The binder covers a surface of the DUF3775 domain-containing protein from Hyphomicrobiales made of helices and their connecting loops, where exposed aromatic side chains lie among arginines and glutamates. The binder is an antibody Fv. All structures and effects described here come from a structural model and, though likely, remain unverified predictions.

Target sequence: MLTLDPGKVCRIVARARALDTGRPENFPEDRARRELLEIIRTLNEREQVELVALCWVGRRTYAPEEWEEALSEARAAHSERTAEYLAGLPLLADCLEGGLARFGQGCSGFEDGNL

Starting design: VH: QVQLQESGPGLVKPSETLSLTCTVSGGSVSSSDYAWGWIRQPPGKGLEWIGSIYNYGMPFYNPSLKSRVTISVDTSKNQFSLKMNSMTAADTAVYYCARIYIYFSDDDYVYESNALDYWGQGTLVTVSS VL: QSALTQPPSVSGAPGQRVAISCTGSSANIGGGRGVHWYQQLPRTAPKLLIYGSNKRASGVPDRFSGSQSGTSASLVITGLQPEDEADYFCQSNGKPRFHLVFGTGTKVTVL

Folding the sequences together gives this model.
Amino acid sequence: MLTLDPGKVCRIVARARALDTGRPENFPEDRARRELLEIIRTLNEREQVELVALCWVGRRTYAPEEWEEALSEARAAHSERTAEYLAGLPLLADCLEGGLARFGQGCSGFEDGNL
Amino acid sequence: QVQLQESGPGLVKPSETLSLTCTVSGGSVSSSDYAWGWIRQPPGKGLEWIGSIYNYGMPFYNPSLKSRVTISVDTSKNQFSLKMNSMTAADTAVYYCARIYIYFSDDDYVYESNALDYWGQGTLVTVSS
Amino acid sequence: QSALTQPPSVSGAPGQRVAISCTGSSANIGGGRGVHWYQQLPRTAPKLLIYGSNKRASGVPDRFSGSQSGTSASLVITGLQPEDEADYFCQSNGKPRFHLVFGTGTKVTVL
């Protein structure tokens, strides 16, 4: 069962999507990637592991029914470089949103203003 | 024109550690389209996957070997490596490095599939007292 | 997990058709993972022939074709030629999905 806060996922999605949509000439890749890395590194180890597994479900490496297997593999592969792996994934935003959707979640509530 | 070349000792004593390096040319070990794998083949036998490493150093290992295998990447040298501890005679084999193509079908219900599209020429490692 | 099952050998005369089966399970071929095929000529490294179950790698002749159904796959060689004499291996992803699983191998003999 996915336990990672969807709000945290959606904030990462928003940052990753800005990076994915193109690179303004005055926004160097190193700076953009460093900012994404910093956001991911605010997550603890369990949360980073869940984020990796969520990406794998979203990109169709794993089926949602295989969630515990994906977690076990992400935990076994976890290192100081997990955040770099995540930040370097092609289409990270799409992977994370796709993963949330497989668990019946999405980022529309995150982007809405709360009243 | 990606080329892979294994290097390392051809003879290892029992209980010692095997260390092999694969040098990649004509491509980058950092490419997100590819992963990098080690495969072995005992003389006259079939192929056995040892492990793979994805970009930024994310490794995956054959469970039967996991306790004694480490795969790593050196992006500055465009290389990836295999270390295997506690070698025995059963580990005598040709060791191959290979590039893993990360393939996604257009079908929504088909999952990631990984093919080995370029192989090194292989290096025989003999474990002998 | 265990290797994919292939016949140990098949044979045919030049010009004939041979087929090589690759039998797996829901934990690999049957799990939507596709099947890849490799040719290994004597004393050489394997070479990718077919990927994604039915797509020929660059430079592979049209006489090689692949297919998949359920938990099994097949490599077919038509117009068999002497240079096709080799070992052939199938491969898929296993369980866990990052694990690679090879077939037991099939020796093709050209009579």
């Amino acid at each position: 069962m996915l336990t990672l806060d969807p709000g945290k996922v959606c904030r990462i999605v928003a940052r990753a999507r800005a990076l994915d949509t193109g690179r303004p000439e005055n926004f160097p890749e190193d700076r953009a990637r460093r900012e994404l890395l910093e956001i991911i590194r605010t997550l603890n180890e369990r949360e980073q592991v869940e984020l990796v597994a969520l990406c794998w479900v979203g990109r169709r490496t794993y089926a949602p029914e295989e969630w515990e297997e994906a977690l076990s593999e992400a935990r076994a592969a976890h290192s100081e470089r997990t955040a770099e792996y995540l930040a370097g994934l092609p289409l990270l935003a799409d992977c994370l949103e796709g993963g949330l959707a497989r668990f019946g979640q999405g980022c529309s509530g995150f982007e809405d203003g709360n009243l | 024109q990606v080329q892979l070349q294994e290097s390392g000792p051809g003879l290892v004593k029992p209980s010692e550690t095997l260390s092999l390096t694969c040098t990649v040319s004509g491509g980058s070990v950092s490419s997100s389209d590819y992963a990098w794998g080690w495969i072995r083949q005992p003389p006259g036998k079939g192929l056995e996957w040892i492990g793979s490493i994805y970009n930024y150093g994310m490794p995956f290992y054959n469970p039967s070997l996991k306790s004694r295998v480490t795969i790593s990447v050196d992006t500055s040298k465009n290389q990836f490596s295999l270390k295997m501890n506690s070698m025995t005679a059963a580990d005598t084999a040709v060791y191959y490095c290979a590039r893993i193509y990360i393939y996604f079908s257009d079908d929504d219900y088909v999952y990631e599939s990984n093919a080995l599209d370029y192989w090194g020429q292989g290096t025989l490692v003999t474990v002998s007292s | 997990q265990s290797a994919l099952t292939q016949p140990p050998s098949v044979s045919g005369a030049p010009g004939q058709r041979v087929a090589i089966s690759c039998t797996g399970s829901s934990a690999n071929i049957g799990g939507g993972r596709g099947v890849h095929w490799y040719q290994q000529l004597p004393r050489t490294a394997p070479k990718l022939l077919i990927y994604g179950s039915n797509k020929r790698a660059s430079g592979v002749p049209d006489r090689f074709s692949g297919s998949q159904s359920g938990t099994s796959a097949s490599l077919v060689i038509t117009g068999l030629q002497p240079e096709d004499e080799a070992d052939y291996f199938c491969q898929s992803n296993g369980k866990p999905r990052f694990h690679l699983v090879f077939g037991t191998g099939t020796k093709v003999t050209v009579l």

Heavy- and light-chain residues carry the prefixes H: and L:, and target residues have none. Numbering is sequential along each chain. At the start, CDR-H2 lies against the helical residues W56, E73, A77, R81, E84 and Y85. CDR-H3 follows the stretch from R59 to A63, and the light chain reaches it too, while presenting basic side chains to E66 and E69. Each round is compared with the baseline, the best design so far.

Round 1 pairs H:D108G with L:F98W and is predicted to reduce affinity. The larger ring at L:98 keeps its packing on W56, T61 and Y62, reaches E73 and hydrogen-bonds to Y62. However, the backbone hydrogen bond between H:108 and R60 disappears, and H:Y56 leaves R81 and E84. These losses may outweigh the gains.

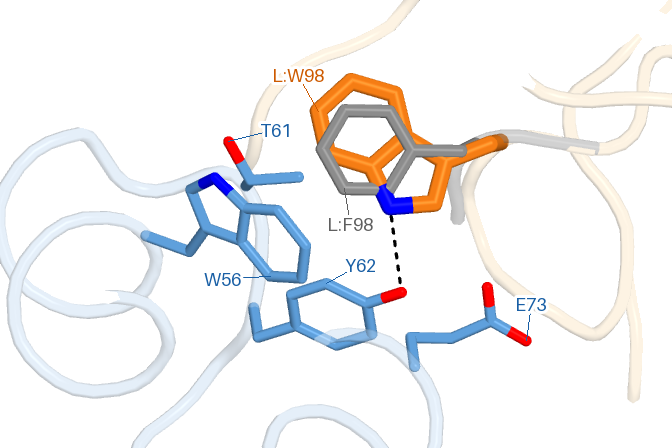
L:F98W beside W56, T61, Y62 and E73, with the old side chain gray, the new one orange and target residues blue. These views use one predicted model apiece and draw its polar contacts as dashes; a bond that most other predictions lack is treated as absent in the text.

With H:E112W, L:K95N and L:P96K in round 2, predicted binding strength shrinks sharply. The model cannot place this variant reliably. In the baseline, H:E112 forms a salt bridge with R59 and hydrogen bonds with R60 and T61, while L:K95 pairs with E69 and L:P96 rests on E69 and E73. Tryptophan and asparagine cannot supply those salt bridges, and a bulky ring may fit poorly in the polar site.

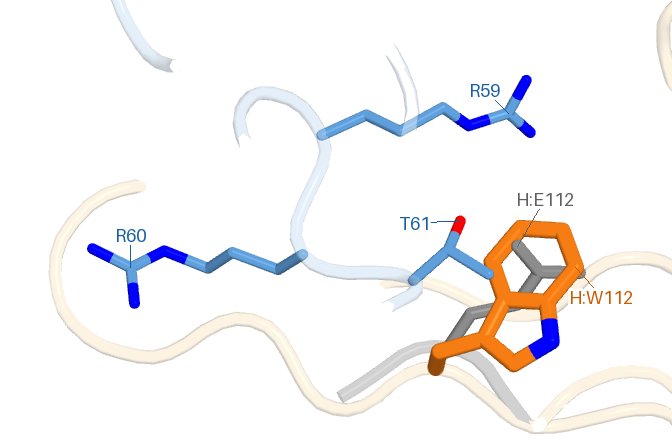
H:E112W laid onto the baseline pose, near R59, R60 and T61.

Round 3 introduces H:P59G, H:F60A and H:I102T, and the modelled grip loosens. None of the new residues keeps a lasting contact. The proline lay on A77, the phenylalanine spanned W56, E73 and A77, and the isoleucine only grazed R59. Smaller side chains probably leave the helical patch uncovered, and CDR-H3 also loses contacts with R59 and R60.

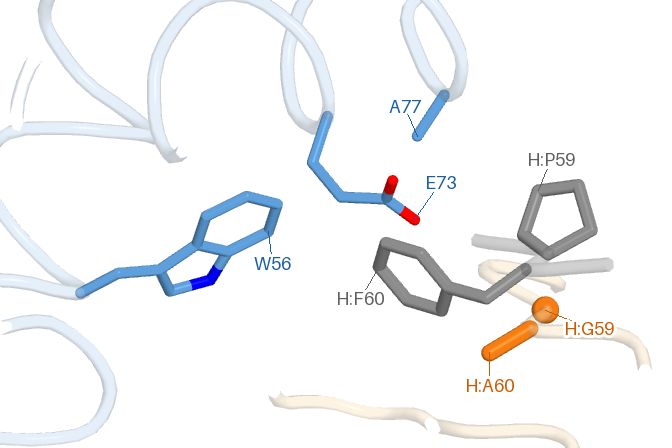
H:F60A and H:P59G with W56, E73 and A77.

In round 4, H:N55F, H:Y111E and L:F98V together are a strongly affinity-reducing change in the model. No dependable complex emerges. H:N55 only brushed Y85, but H:Y111 lay across R60, Y62 and A63, and L:F98 against W56, T61 and Y62. Valine likely lacks the ring's reach, and glutamate brings negative charge near E66.

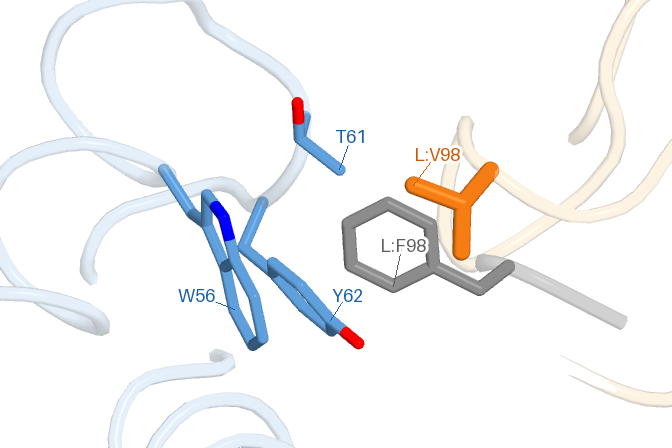
L:F98V with W56, T61 and Y62.

Round 5 combines H:F60R, H:F104A and H:Y111G, and the prediction is a steep fall in affinity. The binding arrangement becomes uncertain. Three aromatic contacts are removed together: H:F60 on the W56 patch, H:F104 on R59 and H:Y111 on the R60 loop. Alanine and glycine offer little packing surface, so lost coverage is a plausible cause.

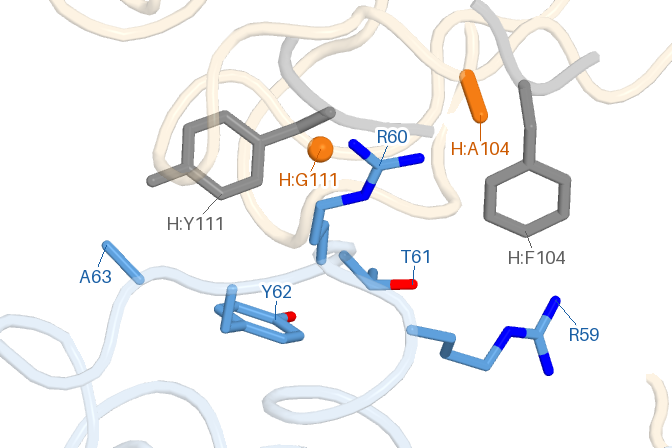
H:Y111G and H:F104A with the stretch from R59 to A63.

For H:G57S, H:E112G and L:F98M in round 6, computed binding strength drops heavily. Again the model finds no trustworthy placement. H:G57 had no regular contact to lose, but glycine at H:112 has no side chain to offer R59 or T61, and flexible methionine may be a poor substitute for a flat ring between W56 and Y62.

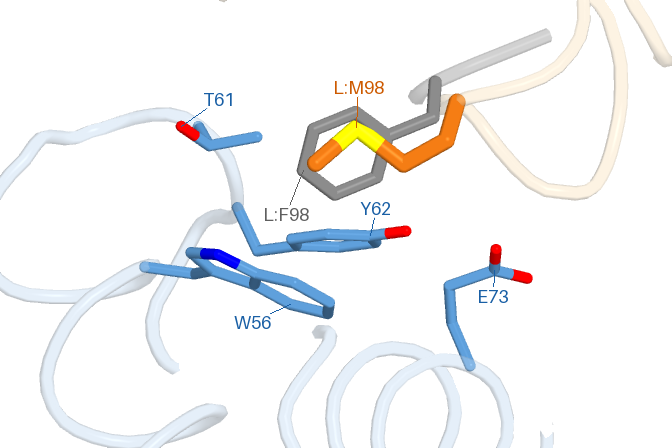
L:F98M with W56, T61, Y62 and E73.

Round 7 brings H:Y54H, H:E112Y and L:K95G, and the predicted grip loosens greatly. The complex is too uncertain to read new contacts from. H:Y54 was not engaging the target, whereas the other replacements remove the charged partners of R59 and E69. Round 2 alters the same two positions, so neither round separates their effects.

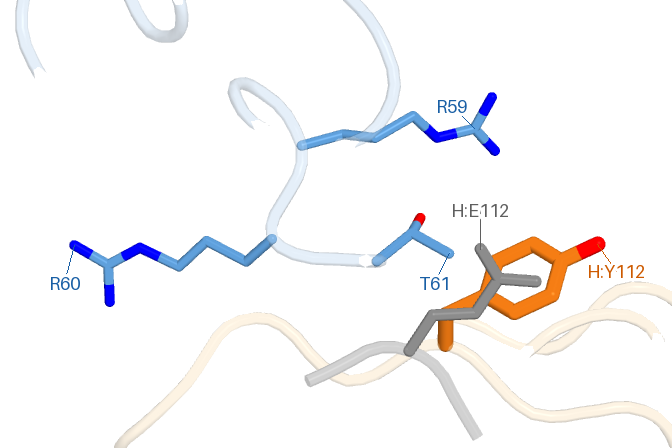
H:E112Y with R59, R60 and T61.

In round 8, H:G57W, L:P96I and L:R97L are computed to be strongly affinity-reducing. The binder has no well-defined position. L:R97 had hydrogen bonds to T61, Y62 and E69 and a salt bridge with E66, and leucine can offer neither charge nor side-chain hydrogen bonds. Losing the proline may also reshape CDR-L3, and tryptophan adds considerable bulk to CDR-H2.

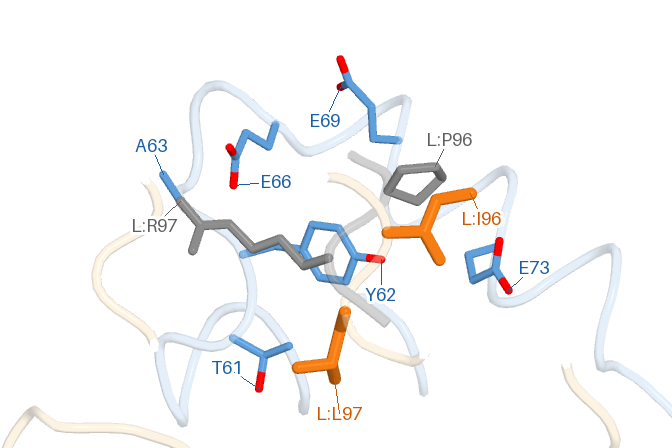
L:R97L and L:P96I with T61, Y62, A63, E66, E69 and E73.

Round 9 makes H:Y54L, H:Y109E and L:K95R, and the prediction is enhanced affinity. Where lysine paired only with E69, arginine bridges both E66 and E69, as its broad guanidinium group allows. H:L54 gains packing on Y85, and H:109 stays off the target. H:V110 adds a backbone hydrogen bond to R60, while L:R97 and H:Y56 give up some contacts. The shares of the benefit are unknown, and all three replacements enter the baseline.

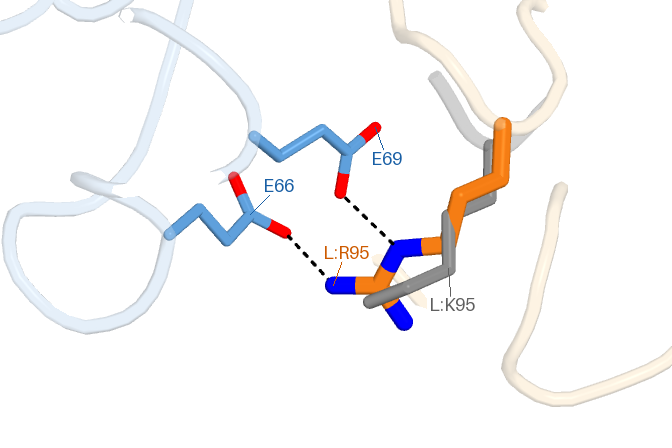
L:K95R with E66 and E69.

With H:G57I, H:P59T and H:E112N in round 10, predicted binding strength grows. Isoleucine packs on R81, E84 and Y85, which glycine left alone, although H:Y56 comes off Y85. H:N112 trades the R59 salt bridge for a hydrogen bond to that residue's backbone and keeps the bonds to R60 and T61. This suggests the site needs hydrogen bonding more than charge. H:59 only skims A77, before and after. All three are carried forward.

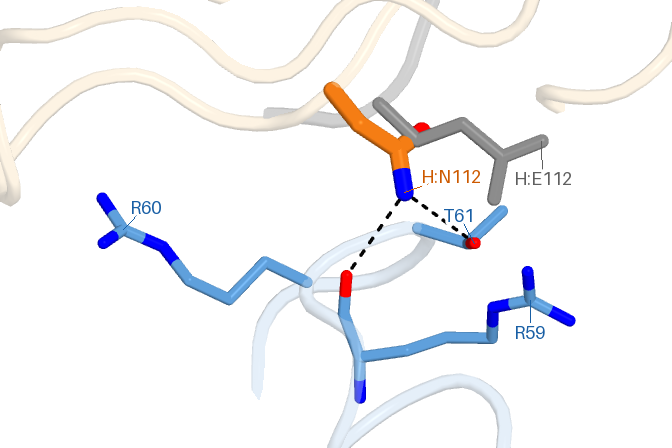
H:E112N with R59, R60 and T61.

Round 11 tests H:D108W, H:Y111K and L:R97E, and the modelled grip slackens. L:E97 keeps its backbone bond and packing with Y62, but now sets a negative charge beside E66, which is probably repulsive. H:K111 gains a salt bridge with E66 at the cost of the tyrosine's packing, and H:W108 leans on R60 in place of a backbone hydrogen bond. The baseline stands.

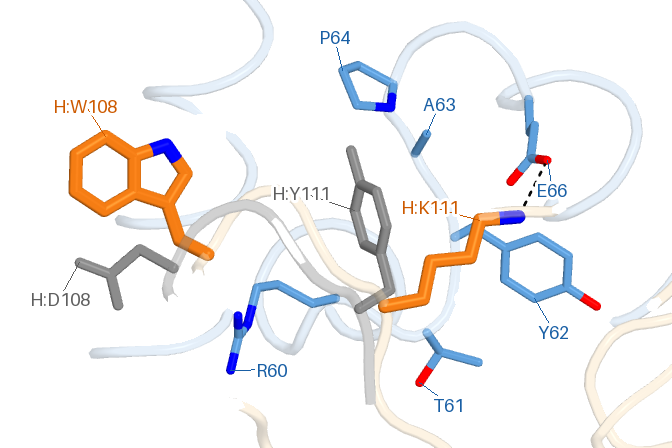
H:Y111K and H:D108W with R60, T61, Y62, A63, P64 and E66.

In round 12, H:I57G, H:D108G and H:N112E amount to an affinity-reducing change in the model. Glutamate restores the R59 salt bridge, but H:57 loses its packing on R81, E84 and Y85, and H:108 its bond to R60. H:Y56 moves back onto E84 and Y85, apparently without making up the difference.

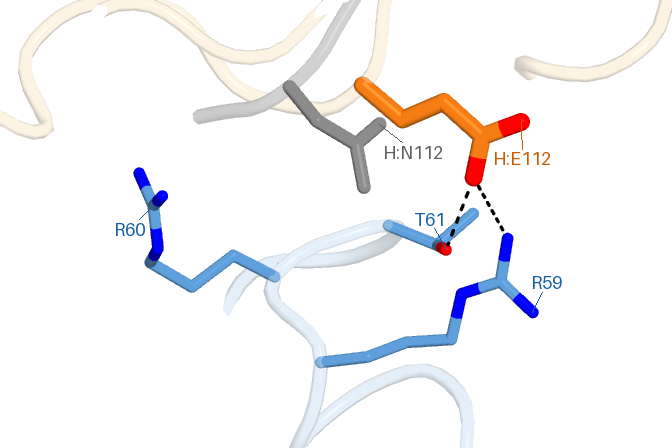
H:N112E with R59, R60 and T61.

Round 13 combines H:Y56L, H:N112I and L:R33F, and the prediction is much lower affinity. The model settles on no credible complex. H:Y56 was only a marginal contact, but H:N112 bonded to R59, R60 and T61, and L:R33 to the backbone of R60 and T61 as well as the E66 carboxylate. Nonpolar side chains likely leave several of these groups without partners.

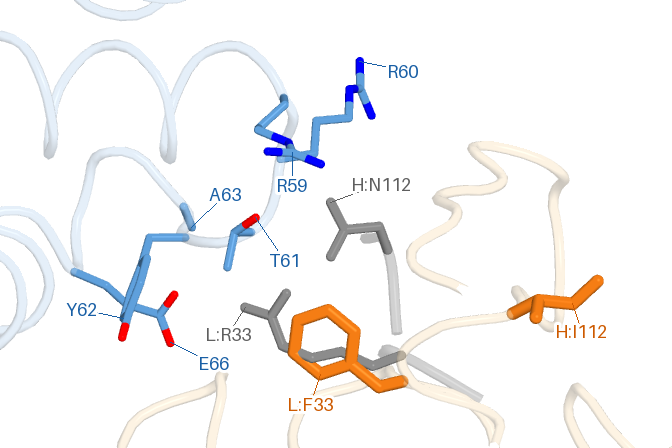
L:R33F and H:N112I with the stretch from R59 to A63 and with E66.

For H:Y56E, H:I57G and H:N112E in round 14, computed binding strength declines. H:E56 pairs with R81 and packs on E84 and Y85, and H:E112 pairs with R59, yet the isoleucine's contacts are gone. As in round 12, added charge pairing does not rescue the variant. Both rounds revert H:57 and H:112 together, so the isoleucine's value remains an inference.

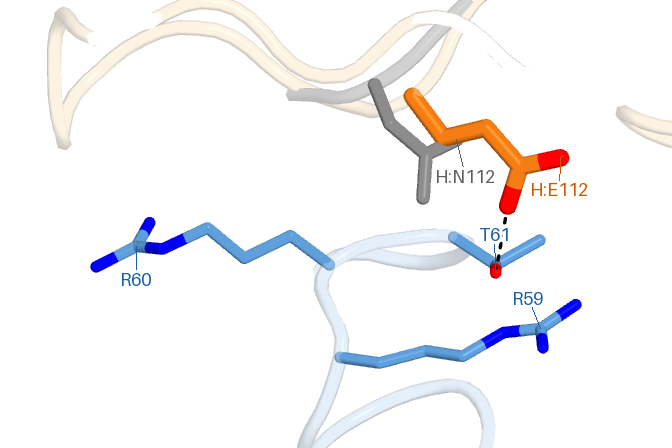
H:N112E with R59, R60 and T61.

Round 15 introduces H:I102Y, H:D107E and L:R33K, and the predicted grip weakens. H:102 still only grazes R59, and H:107 remains clear of the target. Lysine keeps the hydrogen bonds to the R60 and T61 backbone but misses E66. The likeliest explanation is that arginine can serve both sites at once.

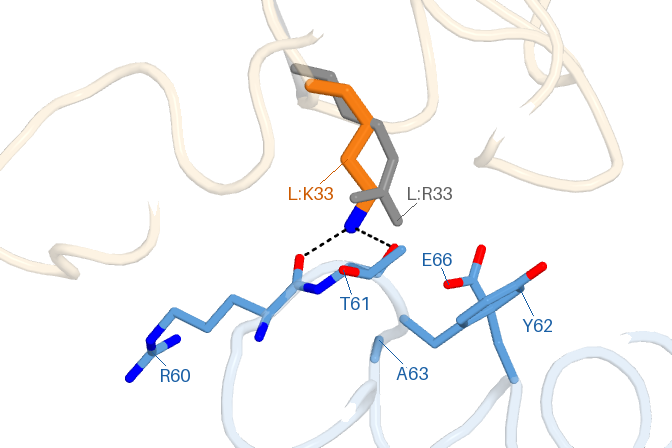
L:R33K with R60, T61, Y62, A63 and E66.

In round 16, H:L54R with H:Y111L is computed to be an affinity-enhancing change. Both positions actually touch less: H:R54 just brushes Y85, and H:L111 keeps R60 and A63 but releases Y62. Their own contacts therefore do not explain the result. The benefit may come from neighbours, since H:N55 gains a hydrogen bond to the Y85 backbone, H:F60 regains A77 and H:F104 packs on R59. Both replacements are kept.

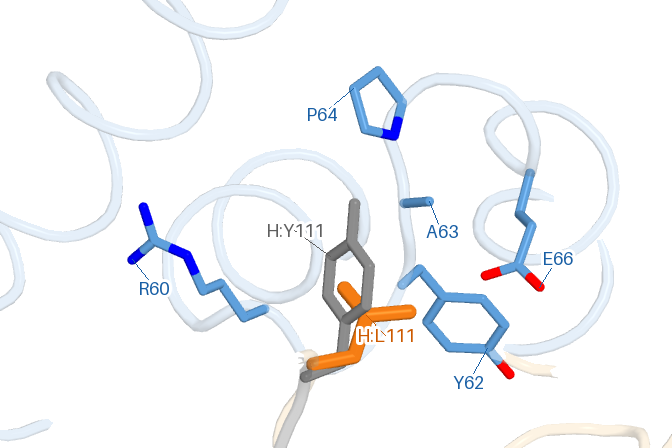
H:Y111L with R60, Y62, A63, P64 and E66.

The round 16 design is the best overall, with a confidently modelled interface and predicted binding far better than at the start. It carries H:Y54R, H:G57I, H:P59T, H:Y109E, H:Y111L, H:E112N and L:K95R.

Final design: VH: QVQLQESGPGLVKPSETLSLTCTVSGGSVSSSDYAWGWIRQPPGKGLEWIGSIRNYIMTFYNPSLKSRVTISVDTSKNQFSLKMNSMTAADTAVYYCARIYIYFSDDDEVLNSNALDYWGQGTLVTVSS VL: QSALTQPPSVSGAPGQRVAISCTGSSANIGGGRGVHWYQQLPRTAPKLLIYGSNKRASGVPDRFSGSQSGTSASLVITGLQPEDEADYFCQSNGRPRFHLVFGTGTKVTVL

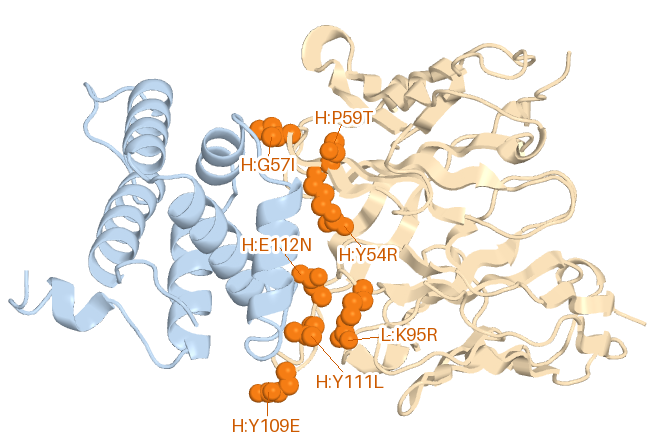
The whole final complex, with the target pale blue, the binder pale orange and side chains that differ from the start as orange spheres.

Because replacements always come in groups, the preferences at single positions are inferred. Along R59 to T61, the predictions favor hydrogen bonding: asparagine at H:112, and aspartate at H:108, where the backbone bond to R60 persists. At E66 and E69 they favor arginines at L:33, L:95 and L:97. Around W56, Y62, E73 and A77 they favor phenylalanines at H:60 and L:98. Moderate nonpolar side chains suit the remaining sites, with isoleucine at H:57 covering R81, E84 and Y85, and leucine at H:111 resting on R60 and A63.

The predictions disfavor variants with glycine, aromatic or aliphatic residues at H:112, glycine or charged residues at H:111, smaller side chains in place of the phenylalanines, and neutral or acidic residues in place of the light chain's basic ones. An extra salt bridge is not enough to improve predicted binding when packing or backbone hydrogen bonds are lost with it.